Sequential mutations in a modelled minibinder against an HTH Crp-type domain

Target, HTH crp-type domain-containing protein from Actinomycetota (possibly one domain of it): MSRLKSTDIALADTMFLDVTGRTAKRLLEMAGESDEFQLPITQEELAGMIGASRERVNKSISSFIKLGWLSQSGEKYIILDRKQLEIRST
Starting binder, an 89-residue minibinder: RALTPGLAPDGTMTFVMPESPEAIRTAREIARELGPRWALQFVRPRGGRIAVLFIPEDGDPDEPPSEEVRRLHRRVARRFERVARRLAA

Predicted complex (target, then binder):
């Protein structure tokens, strides 16, 4: 059943992805196919969806920026290396 | 418009613009001026662009960038803005 499969995918994310991996996955979901996007939610709401503190999510985002995978300009994000983010999210 | 400047919580500065030899030369000049406590990195996102990163050795994502770093970010952005505008014309 599709609801059960969606629940199993969410549980699998928690079991197999650390906070940083879940952060990458959520950013990719919110970006869709666009390389430039703004979060449609607050950073606190994002942290809640990921299941981590805002500080831990910020550290994950900062690591992506330092690696050159992502850029942040105010509330705008630019994906610089989508492939690396995708790898990190699996 | 042709330049998107970014400043991460750890002080990493990012400048996304159309790729050109002048952008690369300017980035290297700025890296020499900033000194060895800043690493220079290039990334090439889609669309013929280059992202220039200046990464501070001692950045702390839990502390907001200082006013000195914010001023530096603006100064560097002005230098790249001139480069990006020449290419957009």
């Amino acid at each position: 059943m599709s609801r059960l499969k969606s629940t199993d995918i969410a549980l699998a994310d928690t079991m197999f992805l650390d906070v940083t991996g879940r952060t990458a996955k959520r950013l990719l979901e919110m970006a869709g196919e666009s390389d430039e996007f703004q979060l449609p939610i607050t950073q606190e709401e994002l942290a809640g969806m990921i299941g981590a503190s805002r500080e831990r999510v910020n550290k994950s985002i900062s690591s992506f920026i330092k690696l050159g995978w992502l850029s942040q300009s105010g509330e705008k994000y630019i994906i610089l290396d989508r492939k690396q983010l995708e790898i990190r999210s699996t | 418009r042709a330049l998107t400047p970014g400043l991460a919580p750890d002080g990493t500065m990012t400048f996304v613009m159309p790729e050109s030899p002048e952008a690369i030369r300017t980035a290297r000049e700025i890296a020499r001026e900033l000194g060895p406590r800043w690493a220079l990195q290039f990334v090439r996102p889609r669309g013929g662009r280059i992202a220039v990163l200046f990464i501070p050795e001692d950045g702390d994502p839990d502390e907001p960038p200082s006013e000195e770093v914010r001023r530096l970010h603006r100064r560097v952005a002005r230098r790249f803005e001139r480069v990006a505008r020449r290419l957009a014309a």

Domains of this family are best known for binding DNA through a helix-turn-helix. The site considered here combined target helix residues (Glu55, Asn58, Lys59, Ser62, Ile65, Lys66, Leu67 and Arg82) with strand residues (Glu36, Ser71, Gln72, Ser73 and Ile78) and loop residues (Glu33, Asp35, Gly68, Gly74 and Leu80). It therefore offered a few greasy patches, chiefly Ile65 and Leu80, amid polar and charged groups.

The structures and binding outcomes below were all computed; no affinity was measured.

In the starting model, the binder's first strand ran beside the target's Gln72 and Ser73, with backbone hydrogen bonds at Pro5 and Leu7. Ala8 and Thr12 lay against Ile65, and Asp10, in the loop between them, formed a salt bridge with Lys66. Further along, the Gln41 side chain bonded to the backbone of Leu67, Val43 and Ala51 covered Leu80, Arg46 paired with Asp35, and Asp62 paired with Lys59. Mutations were made on the best design so far, called the baseline, which changed only when a variant was predicted to be better.

The first variant carried valine in place of Ala8 and lysine in place of Thr12, and it ranked worse than the baseline. Both original residues, on neighboring strands, rested against the target's Ile65. The model gave no trustworthy placement for either replacement. Both new side chains were larger than the old ones, which may have crowded this contact, though the pair cannot be separated. The baseline was kept.

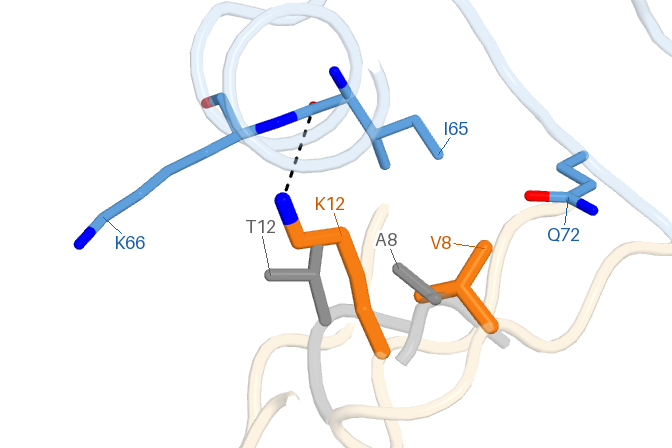
Valine in place of Ala8 and lysine in place of Thr12, with the old side chains in gray, the new ones in orange and the target's Ile65, Lys66 and Gln72 in blue. Throughout, dashed lines are the polar contacts of just the one model drawn; the discussion ignores those that don't recur across predictions.

Next came glutamine in place of Thr12 alone, and it too came out behind in the prediction. Thr12, on the second strand, had been a compact neighbor for the target's Ile65; glutamine could not be placed with confidence. A longer, more polar side chain probably suited this greasy contact less well than threonine did. The starting design remained the baseline.

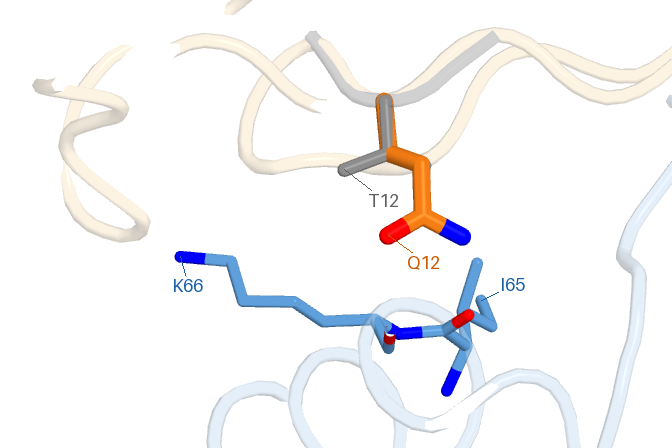
Glutamine in place of Thr12, laid onto the pose of the earlier design, near the target's Ile65 and Lys66.

The third variant had phenylalanine in place of Asp10, and its predicted effect was negative. Asp10 sat in the loop after the first strand, where it formed a salt bridge with the target's Lys66. No reliable position was found for the phenylalanine. Its ring offers no polar group to Lys66 or the nearby Ser62, a likely reason for the lower ranking. The mutation was not carried forward.

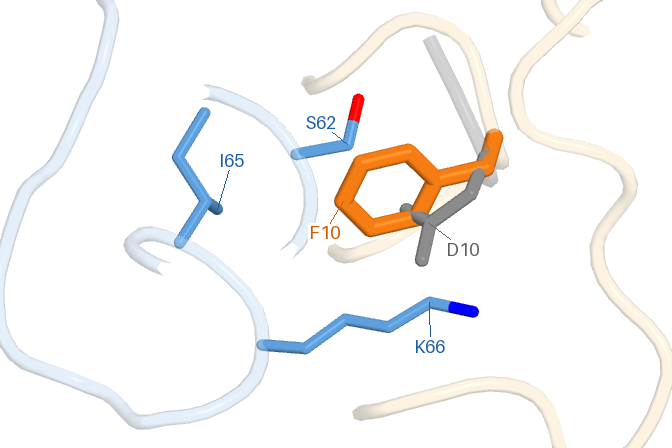
Phenylalanine in place of Asp10, with the target's Ser62, Ile65 and Lys66.

Leucine in place of Pro5 was then combined with asparagine in place of Asp10, and the variant outperformed the baseline in silico by a large margin. At position 5, on the first strand, a backbone hydrogen bond to the target's Ser73 gave way to marginal contact. At position 10 the salt bridge with Lys66 disappeared, but the asparagine side chain hydrogen-bonded to Ser62, including its backbone, and lay against Lys66. Elsewhere, Thr14 gained a hydrogen bond to Ser71 and Arg49 a salt bridge with Asp35, while Arg1 came near the like-charged Lys76. Asparagine's ability to hydrogen-bond without a charge may have suited Ser62, but this variant alone could not divide the credit. Both mutations entered the baseline.

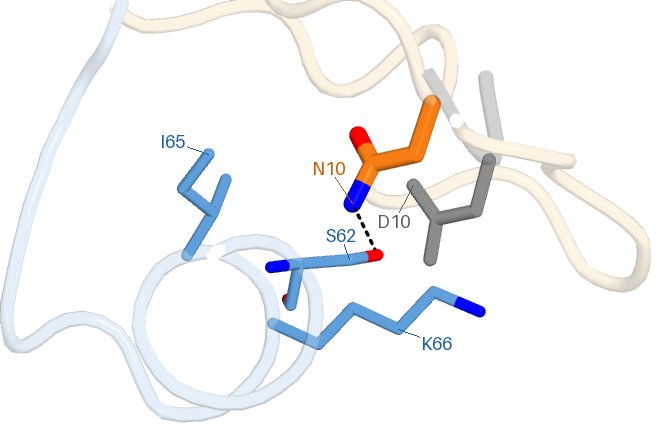
Asparagine in place of Asp10, with the target's Ser62, Ile65 and Lys66.

With asparagine in place of Asp62, the variant ranked better than the new baseline. This loop residue had by then only a slight contact with the target's Lys59. As asparagine, it rested against Glu55 and hydrogen-bonded to Asn58, while the adjacent Pro61 gained contacts with Asn58 and Lys59. Removing a negative charge beside Glu55 probably eased repulsion. The baseline now carried Leu5, Asn10 and Asn62.

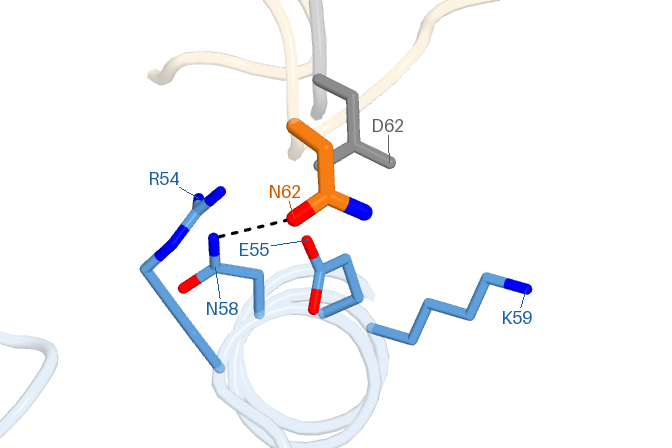
Asparagine in place of Asp62, with the target's Arg54, Glu55, Asn58 and Lys59.

The following variant put proline in place of Leu5, restoring the original residue, and it came out ahead in the prediction. Position 5 itself made only marginal contact with the target's Ser73 before and after. Nearby, the backbone of Leu7 exchanged its bond with the Gln72 backbone for one to Ser73, and the Asn62 side chain gained a bond to the backbone of Glu55, while Asn10 lost its bond to the backbone of Ser62. The direct contacts of residue 5 do not explain the gain. The result does suggest that Leu5 was not the source of the earlier large improvement, leaving Asn10 as its likelier origin. Pro5 joined Asn10 and Asn62 in the baseline.

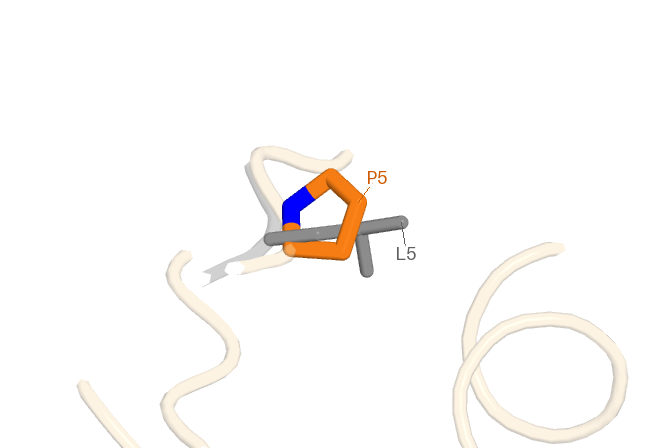
Proline in place of Leu5, where no target residue is close enough to be drawn.

Glutamate in place of Leu53 ranked far worse. Leu53, on the fourth strand, had lightly touched the target's Ile65, Gly68 and Leu80. Glutamate also made only glancing contacts there, with Lys66 and Leu70 added. Leu7 lost its backbone bond to Ser73, Val43 lost its hold on Leu80, and the Gln41 side chain moved its bond from the backbone of Leu67 to that of Lys66. A charged group among largely nonpolar neighbors is a plausible cause. The baseline stood.

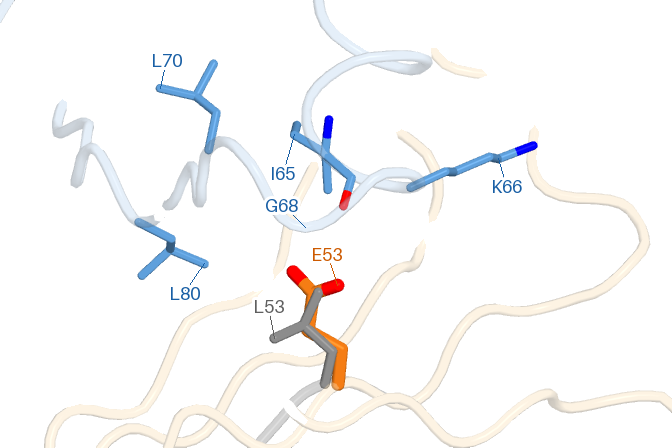
Glutamate in place of Leu53, with the target's Ile65, Lys66, Gly68, Leu70 and Leu80.

A double variant, with glutamate in place of Ala51 and phenylalanine in place of Leu53, had a strongly negative predicted effect. In the baseline, Ala51 lay against the target's Leu80 on the same strand from which Leu53 made its light contacts. Neither replacement received a dependable pose. Both were bulkier than the originals, so crowding is a reasonable suspicion, but the two effects cannot be told apart. Neither mutation was retained.

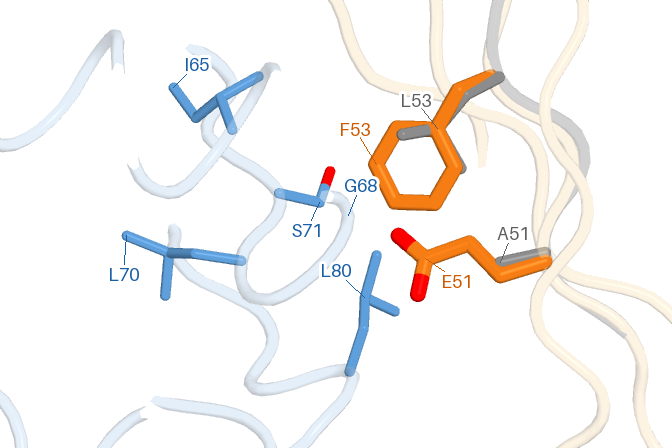
Glutamate in place of Ala51 and phenylalanine in place of Leu53, laid onto the pose of the earlier design, near the target's Ile65, Gly68, Leu70, Ser71 and Leu80.

Asparagine in place of Pro5 and phenylalanine in place of Gln41 were tested together, and the variant fell far behind in the prediction. Asn5 held no lasting contact with the target. On the third strand, the Gln41 side chain had hydrogen-bonded to the backbone of the target's Leu67; Phe41 merely lay against Gly68. The Leu7 bond to Ser73 and the Val43 contact with Leu80 also vanished. Phenylalanine cannot replace the side-chain hydrogen bond of glutamine, which may account for part of the loss. The baseline was unchanged.

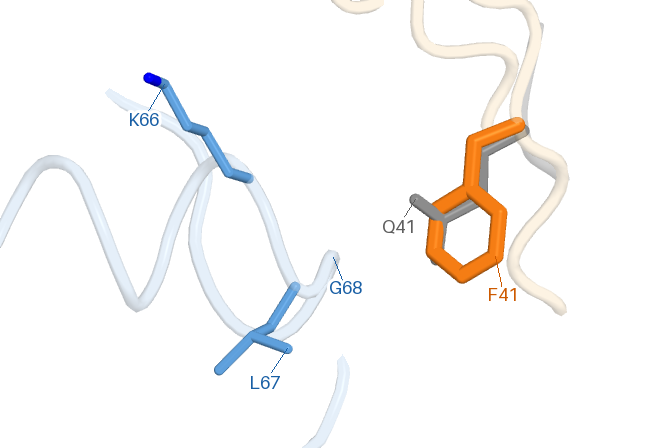
Phenylalanine in place of Gln41, with the target's Lys66, Leu67 and Gly68.

Lysine in place of Asn62 underperformed the baseline in silico. The asparagine had rested against the target's Glu55, bonded to its backbone and hydrogen-bonded to Asn58. Lysine kept the contact with Glu55 and formed a salt bridge with it, but both hydrogen bonds were gone, and Pro61 lost its contacts with Asn58 and Lys59. Gains at Asn10 and a salt bridge between Arg49 and Asp35 did not offset this. The new ion pair was probably worth less than the polar contacts it displaced. Asn62 stayed.

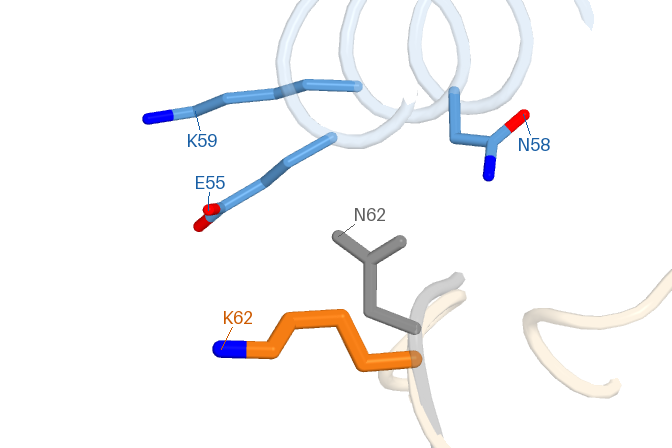
Lysine in place of Asn62, with the target's Glu55, Asn58 and Lys59.

Glutamine in place of Pro9 left the predicted ranking essentially unchanged. Pro9, in the loop just after the first strand, had lain against the target's Gln72; glutamine instead met the same residue through a backbone hydrogen bond. Asn62 lost its bond to the backbone of Glu55. One polar contact gained and another lost may roughly have cancelled out. With no improvement, proline was kept.

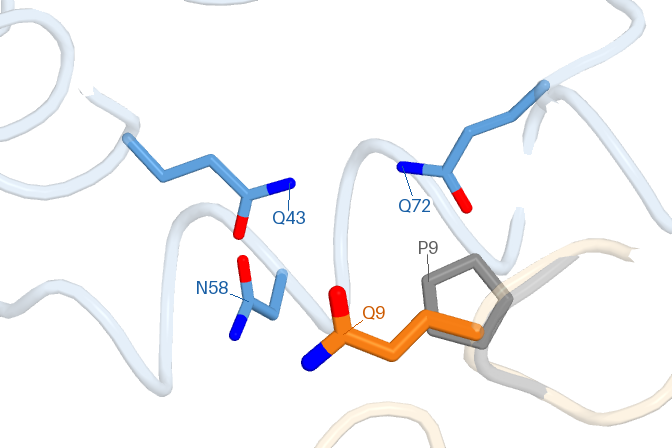
Glutamine in place of Pro9, with the target's Gln43, Asn58 and Gln72.

The variant with proline in place of Leu7 and arginine in place of Ala8 ranked far worse. These first-strand residues had made backbone hydrogen bonds to the target's Ser73 and with the backbone of Gln72, and Ala8 also covered Ile65. The model could not settle either new residue. Proline has no backbone N–H, so it may have weakened a strand that relied on backbone bonding, but the share due to arginine is unknown. Both originals were retained.

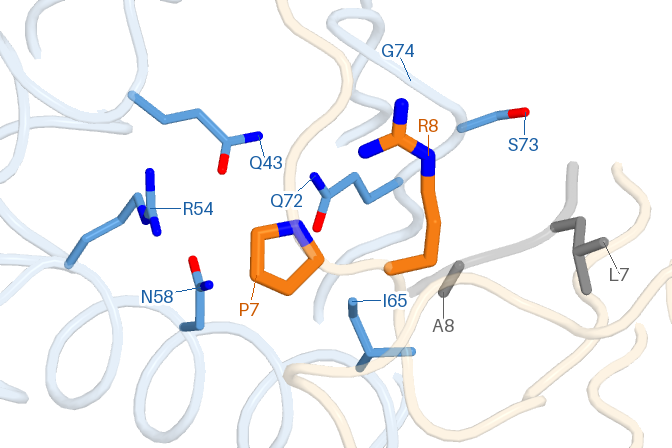
Proline in place of Leu7 and arginine in place of Ala8, laid onto the pose of the earlier design, near the target's Gln43, Arg54, Asn58, Ile65, Gln72, Ser73 and Gly74.

Leucine in place of Pro9 gave a negative predicted effect. Proline had touched only the target's Gln72, whereas leucine reached Asn58, Ser62 and Gln72 and added a backbone hydrogen bond to Gln72. More contact thus accompanied a worse ranking. All three neighbors are polar, so a greasy side chain may have been a poor match. Pro9 remained in place.

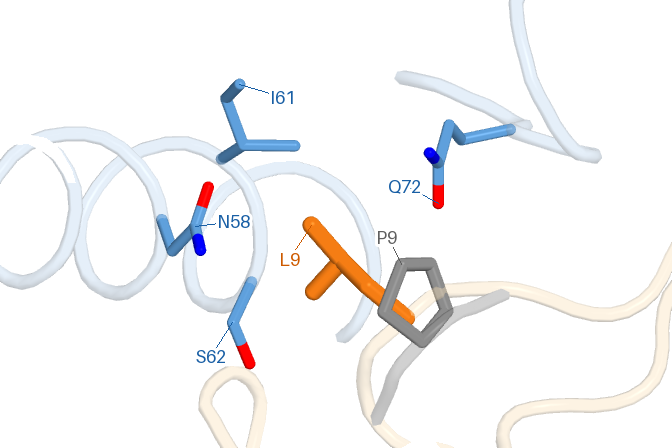
Leucine in place of Pro9, with the target's Asn58, Ile61, Ser62 and Gln72.

Glutamate in place of Gln41 together with tyrosine in place of Arg46 put the variant far behind the baseline in the prediction. Gln41 had bonded to the backbone of the target's Leu67, while Arg46, in a loop, had paired with Asp35 despite lying close to the like-charged Arg82. Neither new side chain could be located reliably. Tyrosine lacks the positive charge needed for the Asp35 pair, a probable contributor. The baseline was kept.

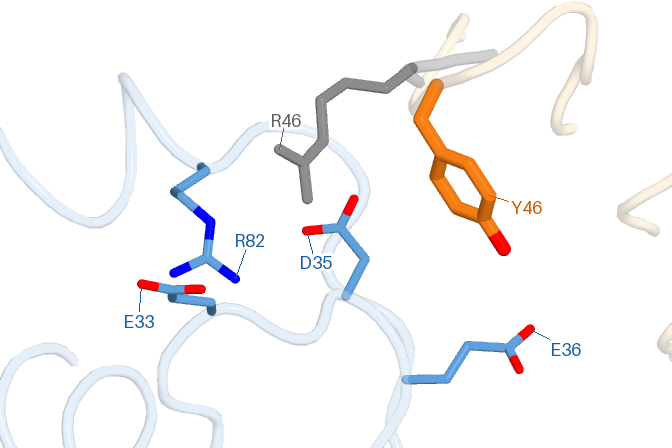
Tyrosine in place of Arg46, with the target's Glu33, Asp35, Glu36 and Arg82.

The same glutamate in place of Gln41 was then paired with aspartate in place of Arg46, and this variant also ranked worse, though not by the large margin of the previous one. Neither residue kept a stable contact with the target, while Asn10 gained a bond to the backbone of Ser62. Aspartate put a negative charge near Glu33 and Asp35, where repulsion would be expected. The contacts do not show why tyrosine fared worse still. Gln41 and Arg46 were left intact.

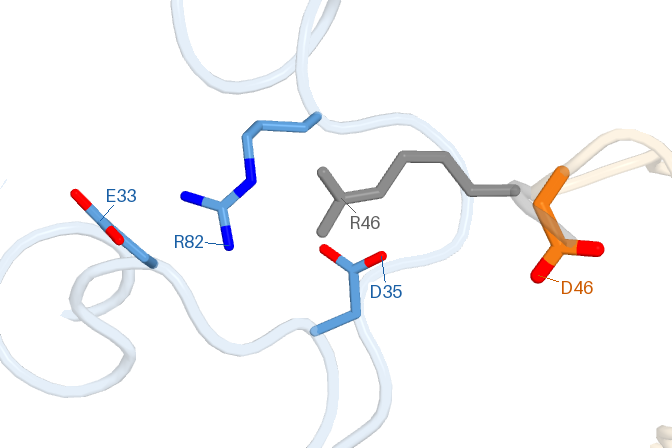
Aspartate in place of Arg46, with the target's Glu33, Asp35 and Arg82.

Glycine in place of Ala8 greatly underperformed in silico. Alanine had covered the target's Ile65 and shared a backbone bond with Gln72; glycine only brushed both. Bonds at Pro5 and Leu7 rearranged along the strand, Pro9 lost its contact with Gln72, and Asn62 lost its bond to the backbone of Glu55. Glycine has no side chain to cover Ile65, a likely part of the loss. Ala8 was retained.

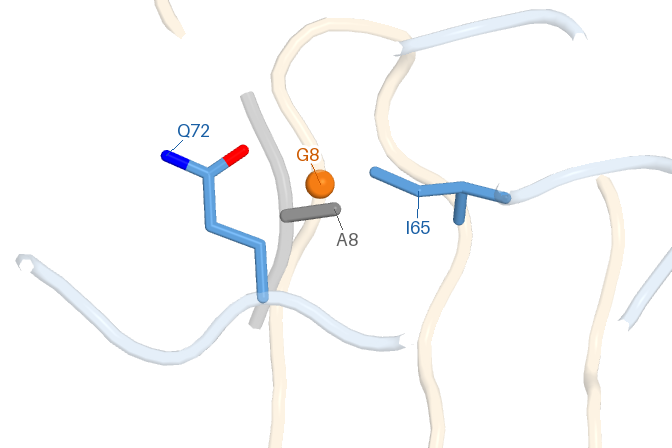
Glycine in place of Ala8, with the target's Ile65 and Gln72.

Serine in place of Asn10 was predicted to be far worse. The asparagine had hydrogen-bonded to the target's Ser62 and rested against it, but serine scarcely met Ser62 or Lys66. Leu7 exchanged its bond to Ser73 for one with the backbone of Gln72, and Asn62 lost its bond to the backbone of Glu55. Serine is polar but shorter, so it may simply not have reached far enough. Asn10 stayed in the baseline.

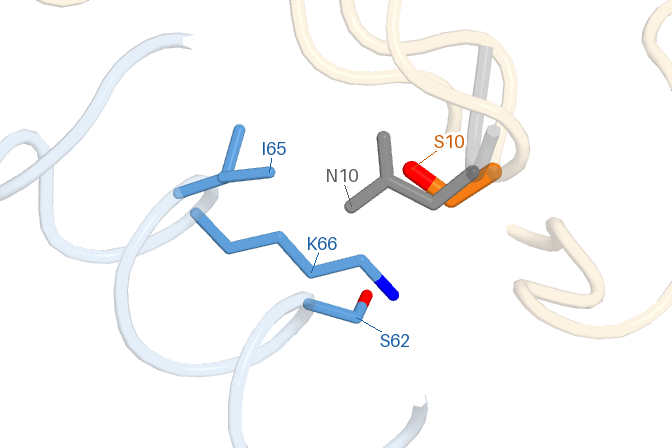
Serine in place of Asn10, with the target's Ser62, Ile65 and Lys66.

Glycine in place of Pro9 and histidine in place of Gln41 made another double variant, and it ranked far below the baseline. Gly9 had a backbone hydrogen bond to the target's Gln72, but His41 made only faint contact with Lys66, Leu67 and Gly68 in place of glutamine's bond to the Leu67 backbone. The Leu7 bond to Ser73, the Val43 contact with Leu80 and the Asn62 bond to the Glu55 backbone were lost as well. Losing the glutamine bond may have mattered, though glycine's part cannot be excluded. Neither mutation was adopted.

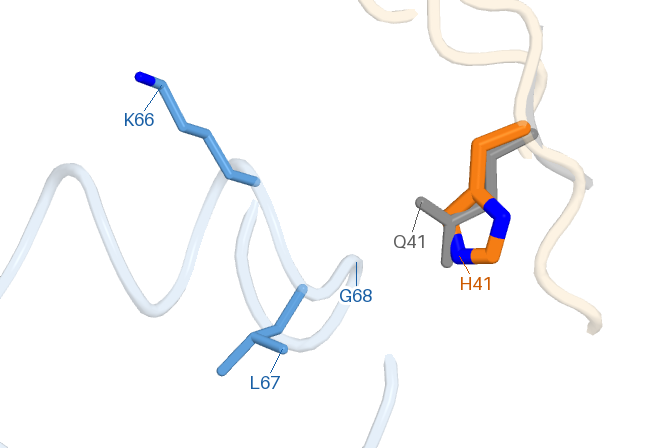
Histidine in place of Gln41, with the target's Lys66, Leu67 and Gly68.

Finally, aspartate in place of Ile55 was joined with tryptophan in place of Gly59, and the predicted effect was strongly negative. Ile55, on the fourth strand, had lain against the target's Lys66, which aspartate only grazed. Trp59, in the following loop, gained contact with Ser62 and Lys66, and Arg49 paired with Asp35. Against that, Leu7 lost its bond to Ser73, Ala8 its bond with Gln72 and Gln41 its bond to the Leu67 backbone. The bulky tryptophan may have disturbed the surrounding fit, but aspartate could equally be responsible. The baseline stood unchanged.

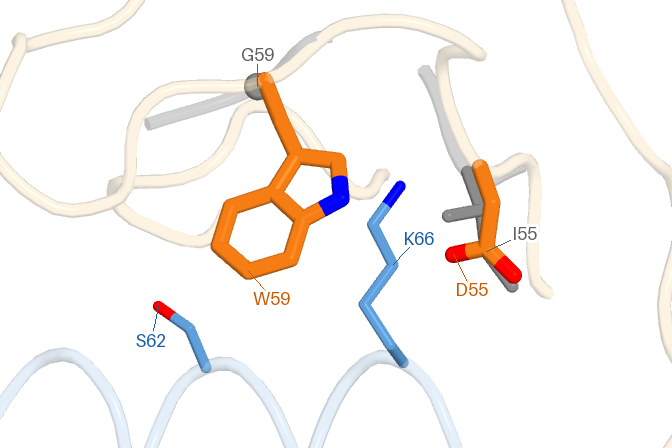
Aspartate in place of Ile55 and tryptophan in place of Gly59, with the target's Ser62 and Lys66.

The best design was therefore the starting binder with asparagine at positions 10 and 62, and it was predicted to be far better than the start.

Final binder: RALTPGLAPNGTMTFVMPESPEAIRTAREIARELGPRWALQFVRPRGGRIAVLFIPEDGDPNEPPSEEVRRLHRRVARRFERVARRLAA

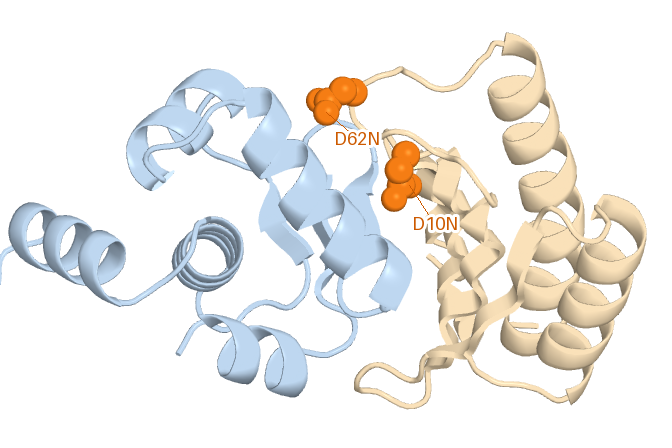
The whole final complex, with the target in pale blue, the binder in pale orange and the side chains that differ from the start shown as orange spheres.

Taken together, the predictions favored a binder that met the polar helix surface with neutral, hydrogen-bonding side chains. Asparagine at position 10, facing Ser62, was preferred to aspartate, although that gain first appeared alongside a second mutation; serine, tested alone, was far worse. Asparagine at position 62, near Glu55 and Asn58, ranked above both aspartate and lysine, so a salt bridge was not automatically an advantage.

Along the first strand, the predictions favored a small, nonpolar residue at position 8 against Ile65: glycine was far worse, and larger residues failed in combination. Threonine at position 12 was preferred to glutamine, and lysine did no better in its pair. Position 9 tolerated glutamine but not leucine. Proline at position 5 was preferred to leucine. Leu7 supplied a backbone hydrogen bond, and proline there is best avoided, with the caution that it was tested only alongside another mutation.

On the third and fourth strands, Gln41 appeared valuable for its side-chain bond to the Leu67 backbone. Every replacement tried there lost ground, but always with a second mutation present. Leu53 should not become glutamate, and the larger residues tried at positions 51 and 53 together were also unfavorable. Ile55 is best left nonpolar, though its one test was also a double. Arg46 suited the acidic patch around Asp35, and replacing it with tyrosine or aspartate is inadvisable on the same uncertain footing. Val43, Pro45 and Pro61 also contributed contacts in the final model, but they were never mutated, so their preferences remain open.